An arginine on a helix of the target, a DUF4276 family protein from Sphingomonadaceae, stands out at this site, where two aspartates from helices of the 65-residue starting minibinder and another from its loop meet its charge. Nearby strands add more arginines, a tryptophan and a phenylalanine.

The target sequence is MSKVLLFGEGPNDVGRRTWSKRHDDFVTSDGWLQPMVRRLRGSEGSEDGARLRELTILPRRGVRPLQGLALKAQIAKLRAESEGYAAVVVATDADSIDPAVHASKLAEIQAGFDAISNRVVSVACVPMATSEAWLLADHEAWAALGAADFSEMPRRPEECWGRPHDPVSHHPKMMFGRVCDANDIGDHSDTRAALAEVSSFDEMERKLPVSFPPFRDAAGAI

The starting binder is QDMDADEFASLLYYLYYQFKKAKSKKEKKKYFKIFKKAFKRFEKDHGDDDDIEEFEYYYKYMKNN

This is the structural model for those sequences.
């Protein structure tokens, strides 16, 4: 019935199309946003993924000149209207364990949405510090995927931060990868989508008290 | 010297969406020609970018339409 447009940073968030030599065709997959929004929304419909990179200022169409996230949110809301979407989600990582940074990014996206007067339901999503921290919240979701080794699972995922690309850091992407490796589970978008499909939102709220509740509450209006 | 990967990717997305919205074969051909050249350079300079496969899909779509 109603369709939702989901903007994420990468294929882990909103999926990808990949060439399949076996099928001689492209195969489409979801990221974590599609199943999570599907489960949280108040209405039935479909979820289409897109990349934040698509929200360039080329071209300009009389939108007020805001920089960064606010401008991207304006463009996303206008594009959702123009393409017949009932709602739009703009998702970006906080890239910080400071709640003030999370709040500032959330406010910037909201300011962009507020600058556009149309009927598109508009939802900001800012995982702290990254989306992987959200997917590390529910131990039982990992167990459902066959995980038996939880030694790398953090107690407080929103407090995890470190050097990106350092395999021993506490950066959530690196911790996610280590939990995957310890359990012989693939570190890819399909795993993220599967975790989003089965994770308990009550457990996520308990483990992610800063960044998850605002998104859970807003997504209910979709 | 080289475009930032984000700037380059944004250009490729723009060209793809202009191709899809174009109503004439002449305009579609114009956007495909520019996309083809830009994508070959993107592959050269940013061949490990997360969006490479998405742009391969766009290239094949535009070539066949």
């Amino acid at each position: 019935m109603s369709k939702v447009l989901l903007f994420g940073e990468g294929p882990n968030d909103v999926g990808r199309r990949t060439w399949s030599k076996r099928h001689d065709d492209f195969v489409t997959s979801d990221g974590w946003l599609q199943p999570m929004v599907r489960r949280l929304r108040g209405s039935e419909g479909s979820e289409d993924g897109a990349r934040l990179r698509e929200l360039t200022i080329l071209p300009r169409r009389g939108v007020r000149p805001l920089q960064g996230l606010a401008l991207k949110a304006q463009i996303a809301k206008l594009r959702a209207e123009s393409e017949g979407y009932a709602a739009v989600v703009v998702a970006t990582d906080a890239d910080s364990i400071d709640p003030a940074v999370h709040a500032s990014k959330l406010a910037e996206i909201q300011a962009g949405f507020d600058a556009i007067s149309n009927r598109v339901v508009s939802v900001a999503c800012v995982p702290m510090a990254t989306s992987e921290a959200w997917l590390l919240a529910d131990h039982e979701a990992w167990a459902a995927l066959g995980a038996a080794d939880f030694s790398e699972m953090p107690r407080r995922p929103e407090e995890c931060w470190g050097r990106p690309h350092d395999p021993v850091s506490h950066h959530p992407k690196m911790m996610f990868g280590r939990v995957c490796d310890a359990n012989d589970i693939g570190d890819h978008s399909d795993t993220r989508a599967a975790l989003a499909e089965v994770s308990s939102f009550d457990e996520m709220e308990r483990k992610l008290p800063v960044s998850f509740p605002p998104f859970r509450d807003a997504a209910g209006a979709i | 010297q080289d475009m930032d990967a984000d700037e380059f990717a944004s250009l490729l997305y723009y060209l793809y969406y202009q191709f899809k919205k174009a109503k004439s074969k002449k305009e579609k051909k114009k956007y495909f020609k520019i996309f083809k050249k830009a994508f070959k350079r993107f592959e050269k300079d940013h061949g490990d970018d997360d969006d490479i496969e998405e742009f391969e899909y766009y290239y094949k779509y535009m070539k066949n339409n």

All structures and changes in binding described here are computed, and none has been checked by experiment. Each trial makes replacements in the incumbent, the best binder so far.

The first trial changes aspartate 6 to leucine and aspartate 51 to glutamate, and the predicted effect is negative. Binder Asp6 pairs with target Arg53, and binder Asp51 with target Arg51 and Arg53. The variant has no reliable pose, so either the lost charge or the longer acid could be responsible.

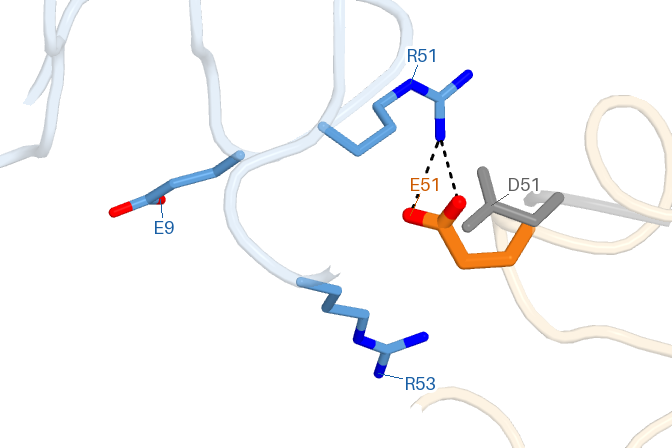
Aspartate 51 to glutamate near target Glu9, Arg51 and Arg53, with the old side chain gray, the new one orange and target residues blue. Dashes in these pictures mark polar contacts in a single prediction; a bond that most other predictions lack is treated as absent in the text.

Changing tyrosine 13 to lysine and glutamate 54 to aspartate is predicted to weaken binding. The tyrosine lies against target Arg51, Arg53 and Glu54, while the binder's Glu54 pairs with target Arg17. The variant cannot be placed with confidence. A lysine among arginines looks unfavorable, though this trial cannot separate the replacements.

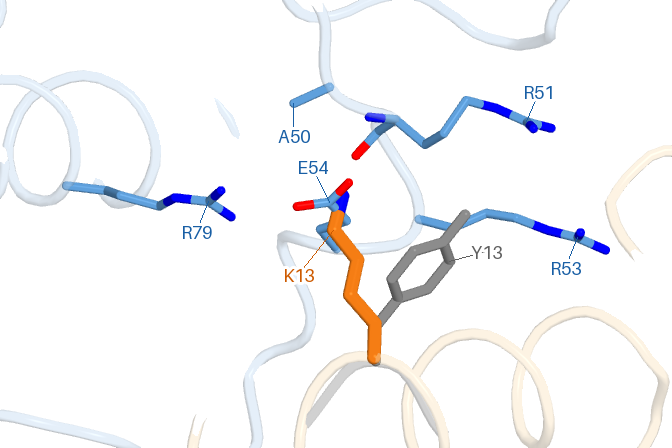
Tyrosine 13 to lysine, laid onto the earlier pose, near target Arg51, Arg53 and Glu54.

Next, aspartate 6 to serine and glutamate 53 to histidine leave predicted binding about the same. The salt bridges to target Arg53 and Arg16, respectively, dwindle to glancing contacts. Perhaps in compensation, binder Asp51 packs against target Arg51 and Arg53, and binder Glu54 hydrogen-bonds to the backbone of target Arg17.

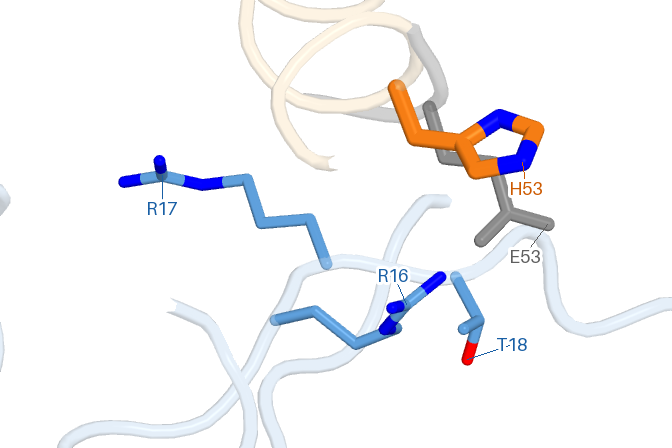
Glutamate 53 to histidine beside target Arg16, Arg17 and Thr18.

Aspartate 49 to asparagine with tyrosine 58 to leucine is expected to hurt. The binder's loop loses a charge that pairs with target Arg53, whereas the tyrosine only grazes target Arg17 and Glu54. That makes the lost charge the likelier cause, but no dependable pose emerges to test the idea.

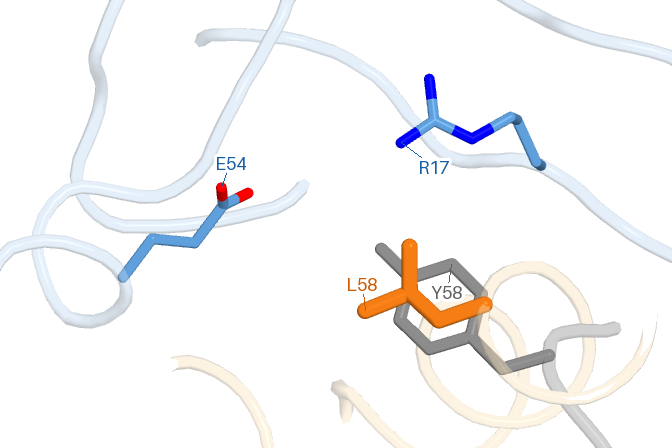
Tyrosine 58 to leucine near target Arg17 and Glu54.

For tyrosine 14 to isoleucine, lysine 33 to asparagine and tyrosine 57 to serine, the predicted effect is positive. Binder Ile14 keeps the contact with target Leu58 and adds Thr56, while position 33 stays off the interface. Where binder Tyr57 rests on target Arg17 and Phe26, the serine hydrogen-bonds to the backbone of Arg17 and Trp19 and touches Thr18. A small hydroxyl side chain plausibly lets the helix approach this strand, although the credit is shared. All three replacements carry forward.

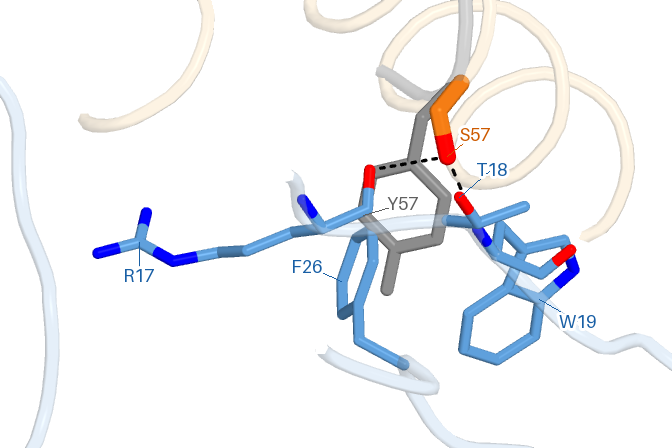
Tyrosine 57 to serine, with the old binder laid onto the new pose, beside target Arg17, Thr18, Trp19 and Phe26.

Aspartate 51 to lysine plus glutamate 53 to alanine is predicted to weaken binding greatly. The incumbent's acids pair with target Arg51 and Arg53 and with Arg16, respectively. Removing both and putting a positive charge among arginines probably explains why no credible pose remains.

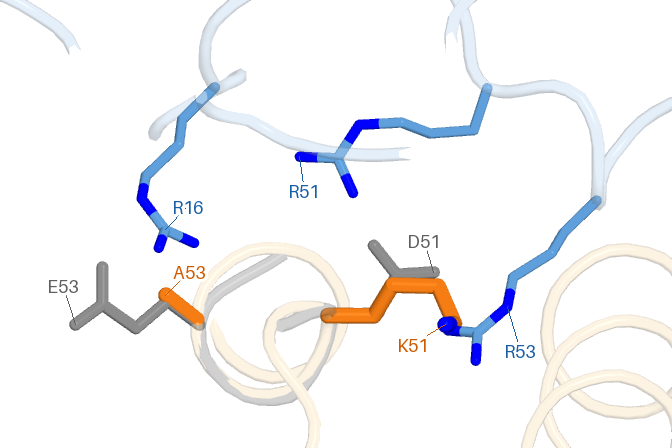
Aspartate 51 to lysine and glutamate 53 to alanine, laid onto the earlier pose, near target Arg16, Arg51 and Arg53.

Aspartate 6 to glutamate, glutamine 18 to glutamate and lysine 60 to glycine together have a negative predicted effect. Binder Glu6 keeps the salt bridge to target Arg53, and position 18 makes no lasting contact either way. Glycine gives up most of the lysine's packing on target Trp19 and may loosen the helix, where binder Glu54 and Tyr58 also lose interactions with target Arg17.

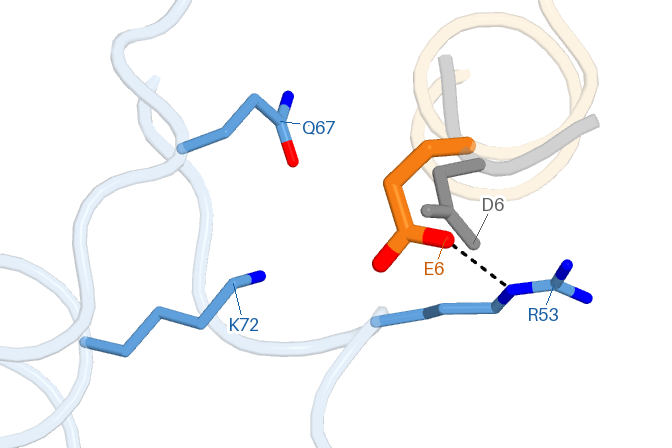
Aspartate 6 to glutamate near target Arg53, Gln67 and Lys72.

The combination of aspartate 6 to glutamine, aspartate 49 to glutamate and glutamate 53 to tyrosine is expected to hurt badly. It neutralizes partners of target Arg53 and Arg16 and lengthens the loop acid that also meets Arg53. The pose becomes uncertain, possibly because too much charge pairing is disturbed at once.

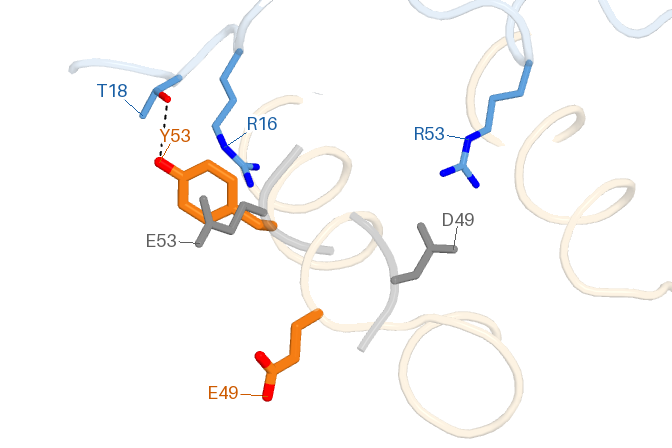
Glutamate 53 to tyrosine and aspartate 49 to glutamate near target Arg16, Thr18 and Arg53.

With glutamate 7 to aspartate, glutamate 54 to arginine and asparagine 65 to valine, the predicted effect is strongly negative. Binder Glu7 pairs with target Arg64, and binder Asn65 only brushes target Trp19. Binder Glu54 bridges to target Arg51 and hydrogen-bonds to the Arg17 backbone, so reversing its charge is the chief suspect, though the variant yields no trustworthy pose.

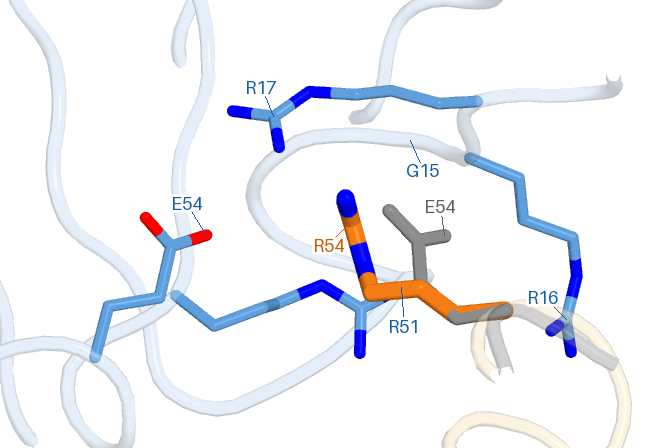
Glutamate 54 to arginine, laid onto the earlier pose, among target Arg16, Arg17 and Arg51.

Changing alanine 9 to phenylalanine and tyrosine 13 to asparagine is predicted to weaken binding. The new ring covers target Arg51, Arg53 and Glu54, as the tyrosine does in the incumbent, while the asparagine reaches only Glu54. Binder Ser10 and Asp49 lose their bonds to target Arg53, suggesting that the relocated ring disturbs its surroundings, despite new contacts near the binder's N terminus.

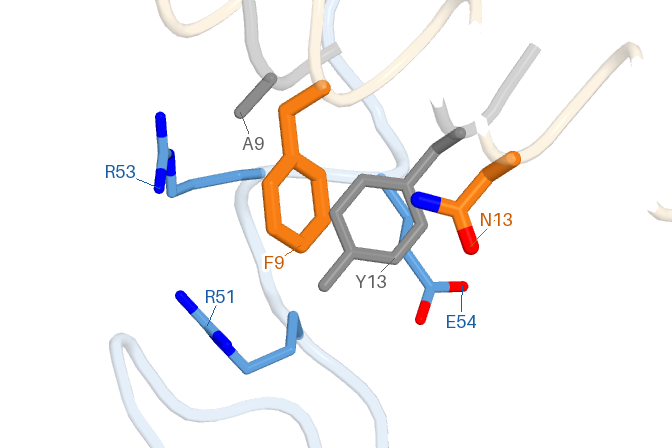
Tyrosine 13 to asparagine and alanine 9 to phenylalanine against target Arg51, Arg53 and Glu54.

Tyrosine 17 to phenylalanine with glutamate 54 to histidine is expected to hurt. Without its hydroxyl, binder position 17 loses hydrogen bonds to target Glu54 and Arg79 and rests on Glu83 instead. The histidine packs on target Arg51 and hydrogen-bonds to target Glu54, but the Arg51 salt bridge and the Arg17 backbone bond are gone. The pose shifts, and either replacement could contribute.

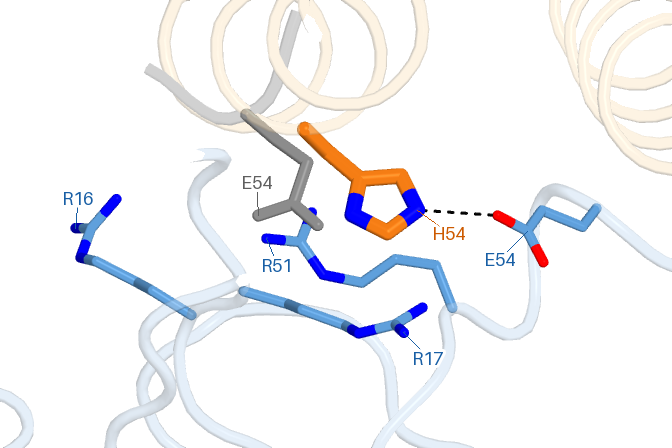
Glutamate 54 to histidine among target Arg16, Arg17, Arg51 and Glu54.

Predicted binding hardly changes with tyrosine 13 to phenylalanine and isoleucine 14 to phenylalanine. Binder Phe13 keeps the packing on target Arg51, Arg53 and Glu54, suggesting that the ring matters more than the hydroxyl. Binder Phe14 still meets target Leu58, though no longer Thr56. The incumbent stays.

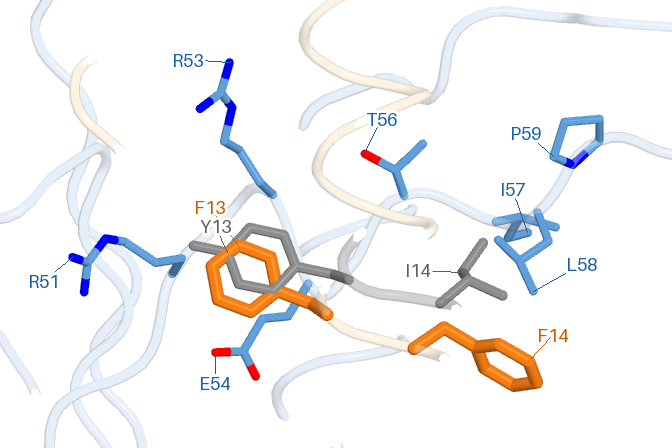
Tyrosine 13 and isoleucine 14 to phenylalanine near target Arg51, Arg53, Glu54, Thr56 and Leu58.

For serine 57 to valine and asparagine 64 to glutamate, the predicted effect is negative. Valine touches target Phe26 but cannot make the serine's hydrogen bonds to the backbone of target Arg17 and Trp19. Binder position 64 has no persistent contact before or after, so the missing hydroxyl is the likelier explanation.

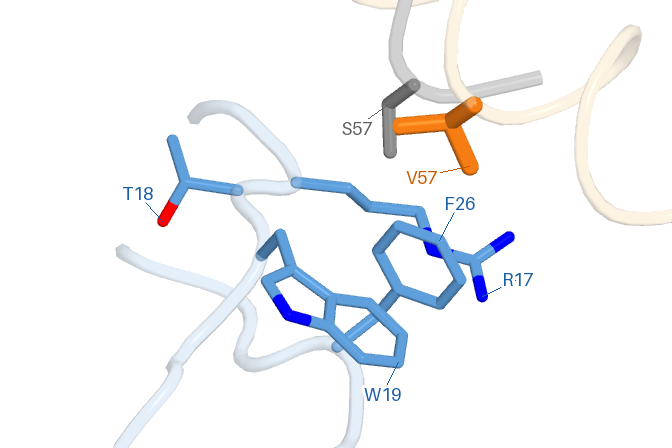
Serine 57 to valine beside target Arg17, Thr18, Trp19 and Phe26.

Tyrosine 58 to phenylalanine with asparagine 64 to glutamate is predicted to strengthen binding. The ring stays on target Phe26 but gives up its hydrogen bond to target Arg17, which binder Tyr17 now engages. Binder Glu64 this time hydrogen-bonds to target Trp19 and packs against Lys21, so its role appears to depend on its neighbors. Both replacements join the incumbent.

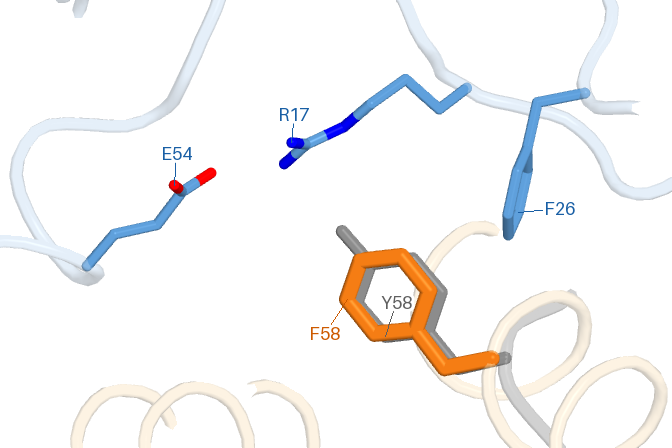
Tyrosine 58 to phenylalanine near target Arg17, Phe26 and Glu54.

Serine 10 to methionine and tyrosine 17 to arginine are together expected to hurt. Methionine packs on target Thr56 but forfeits the serine's hydrogen bond to the target Arg53 backbone. The new arginine trades the tyrosine's hydrogen bonds for a salt bridge to target Glu54, but sits close to target Arg79, where repulsion may offset that gain.

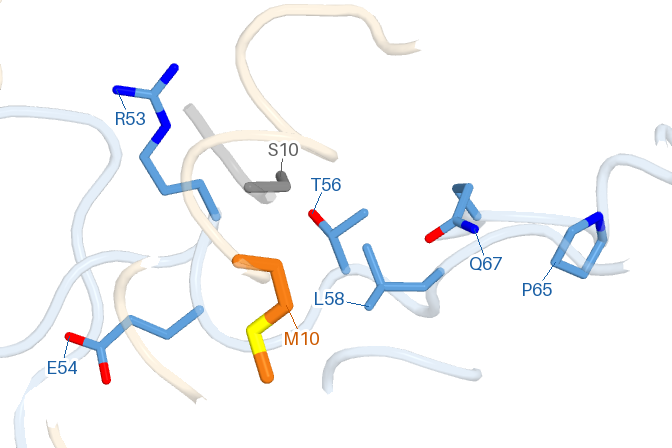
Serine 10 to methionine near target Arg53, Thr56 and Pro65.

The predicted effect of lysine 20 to glutamate with glutamate 54 to aspartate is positive. The binder's Glu54 pairs with target Arg17 and Arg51 but lies near the like charge of the target's own Glu54. The shorter aspartate pairs with Arg16 and Arg51 and appears to escape that repulsion. Binder position 20 makes no steady contact, though its new charge may suit this basic site. Both are kept, and the result casts more suspicion on binder Lys13 in the second trial.

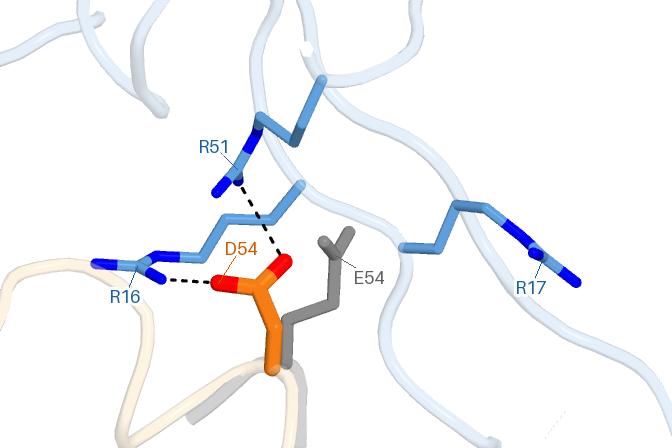
Glutamate 54 to aspartate among target Arg16, Arg17 and Arg51.

Phenylalanine 8 to leucine with alanine 9 to glycine is expected to help. Binder position 8 stays away from the target, and glycine loses most of the alanine's contact with target Arg53. Packing on target Thr56 passes from binder Ser10 to Asp6. These contacts do not explain the gain, but the pair carries forward.

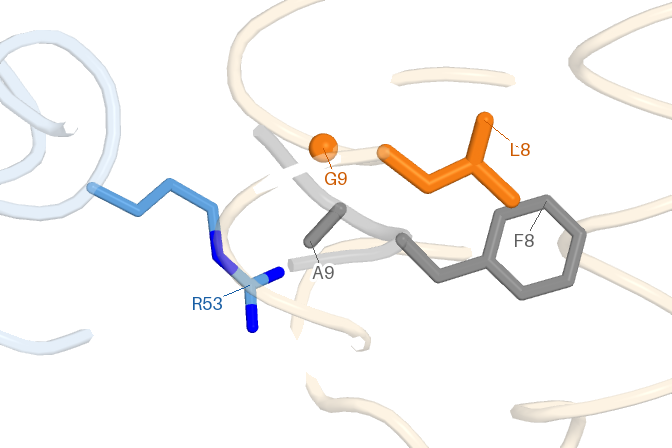
Alanine 9 to glycine and phenylalanine 8 to leucine, with target Arg53.

Serine 10 to glutamate with tyrosine 17 to methionine is predicted to weaken binding sharply. The glutamate gains a salt bridge to target Lys72 but loses the serine's hydrogen bond, by now to the target Thr56 backbone. Methionine only skims target Glu54, which the tyrosine both packs against and hydrogen-bonds to. Binder Asp2, Asp6 and Glu7 also lose contacts with target Arg64, Thr56 and Pro59, respectively, suggesting a poorer seat for the first helix.

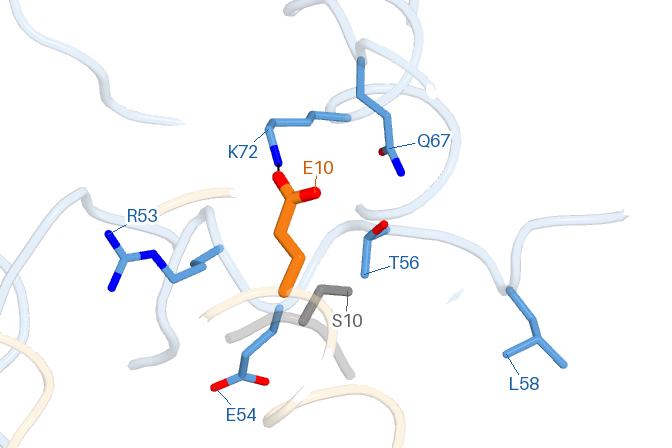
Serine 10 to glutamate near target Arg53, Thr56 and Lys72.

The best design overall is the incumbent carrying Leu8, Gly9, Ile14, Glu20, Asn33, Asp54, Ser57, Phe58 and Glu64. It has a confidently modelled interface and is predicted to bind far better than the start.

Its sequence is QDMDADELGSLLYILYYQFEKAKSKKEKKKYFNIFKKAFKRFEKDHGDDDDIEDFESFYKYMKEN

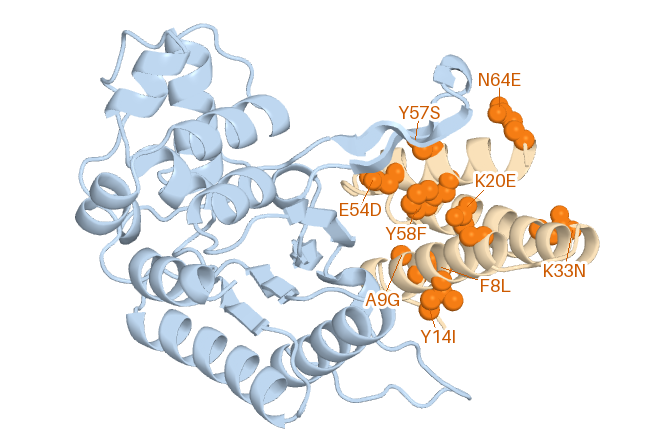
The final complex, with the target pale blue, the binder pale orange and side chains that differ from the start as orange spheres.

The predictions favor a binder that meets this target's arginines with acids: Asp6, Asp49 and Asp51 around target Arg53, Glu53 and Asp54 at target Arg16, Asp51 and Asp54 at target Arg51, and Glu7 at target Arg64. Some loss is tolerated, as the variant with Ser6 and His53 shows, but variants with a positive charge at binder position 51 or 54 fare especially poorly.

Among the binder's uncharged positions, they favor an aromatic ring at 13 over target Arg51 and Arg53, a hydrophobic side chain at 14 against target Leu58, and tyrosine at 17 to hydrogen-bond with target Glu54. Small serines at 10 and 57 reach the target's backbone, while binder Phe58 and Tyr61 cover target Phe26 and binder Glu64 bonds to target Trp19. They argue against bulk at binder positions 9 and 10, lysine at 13, and losing the hydroxyl at 17 or 57. Since every trial combines replacements, each of these preferences remains an inference.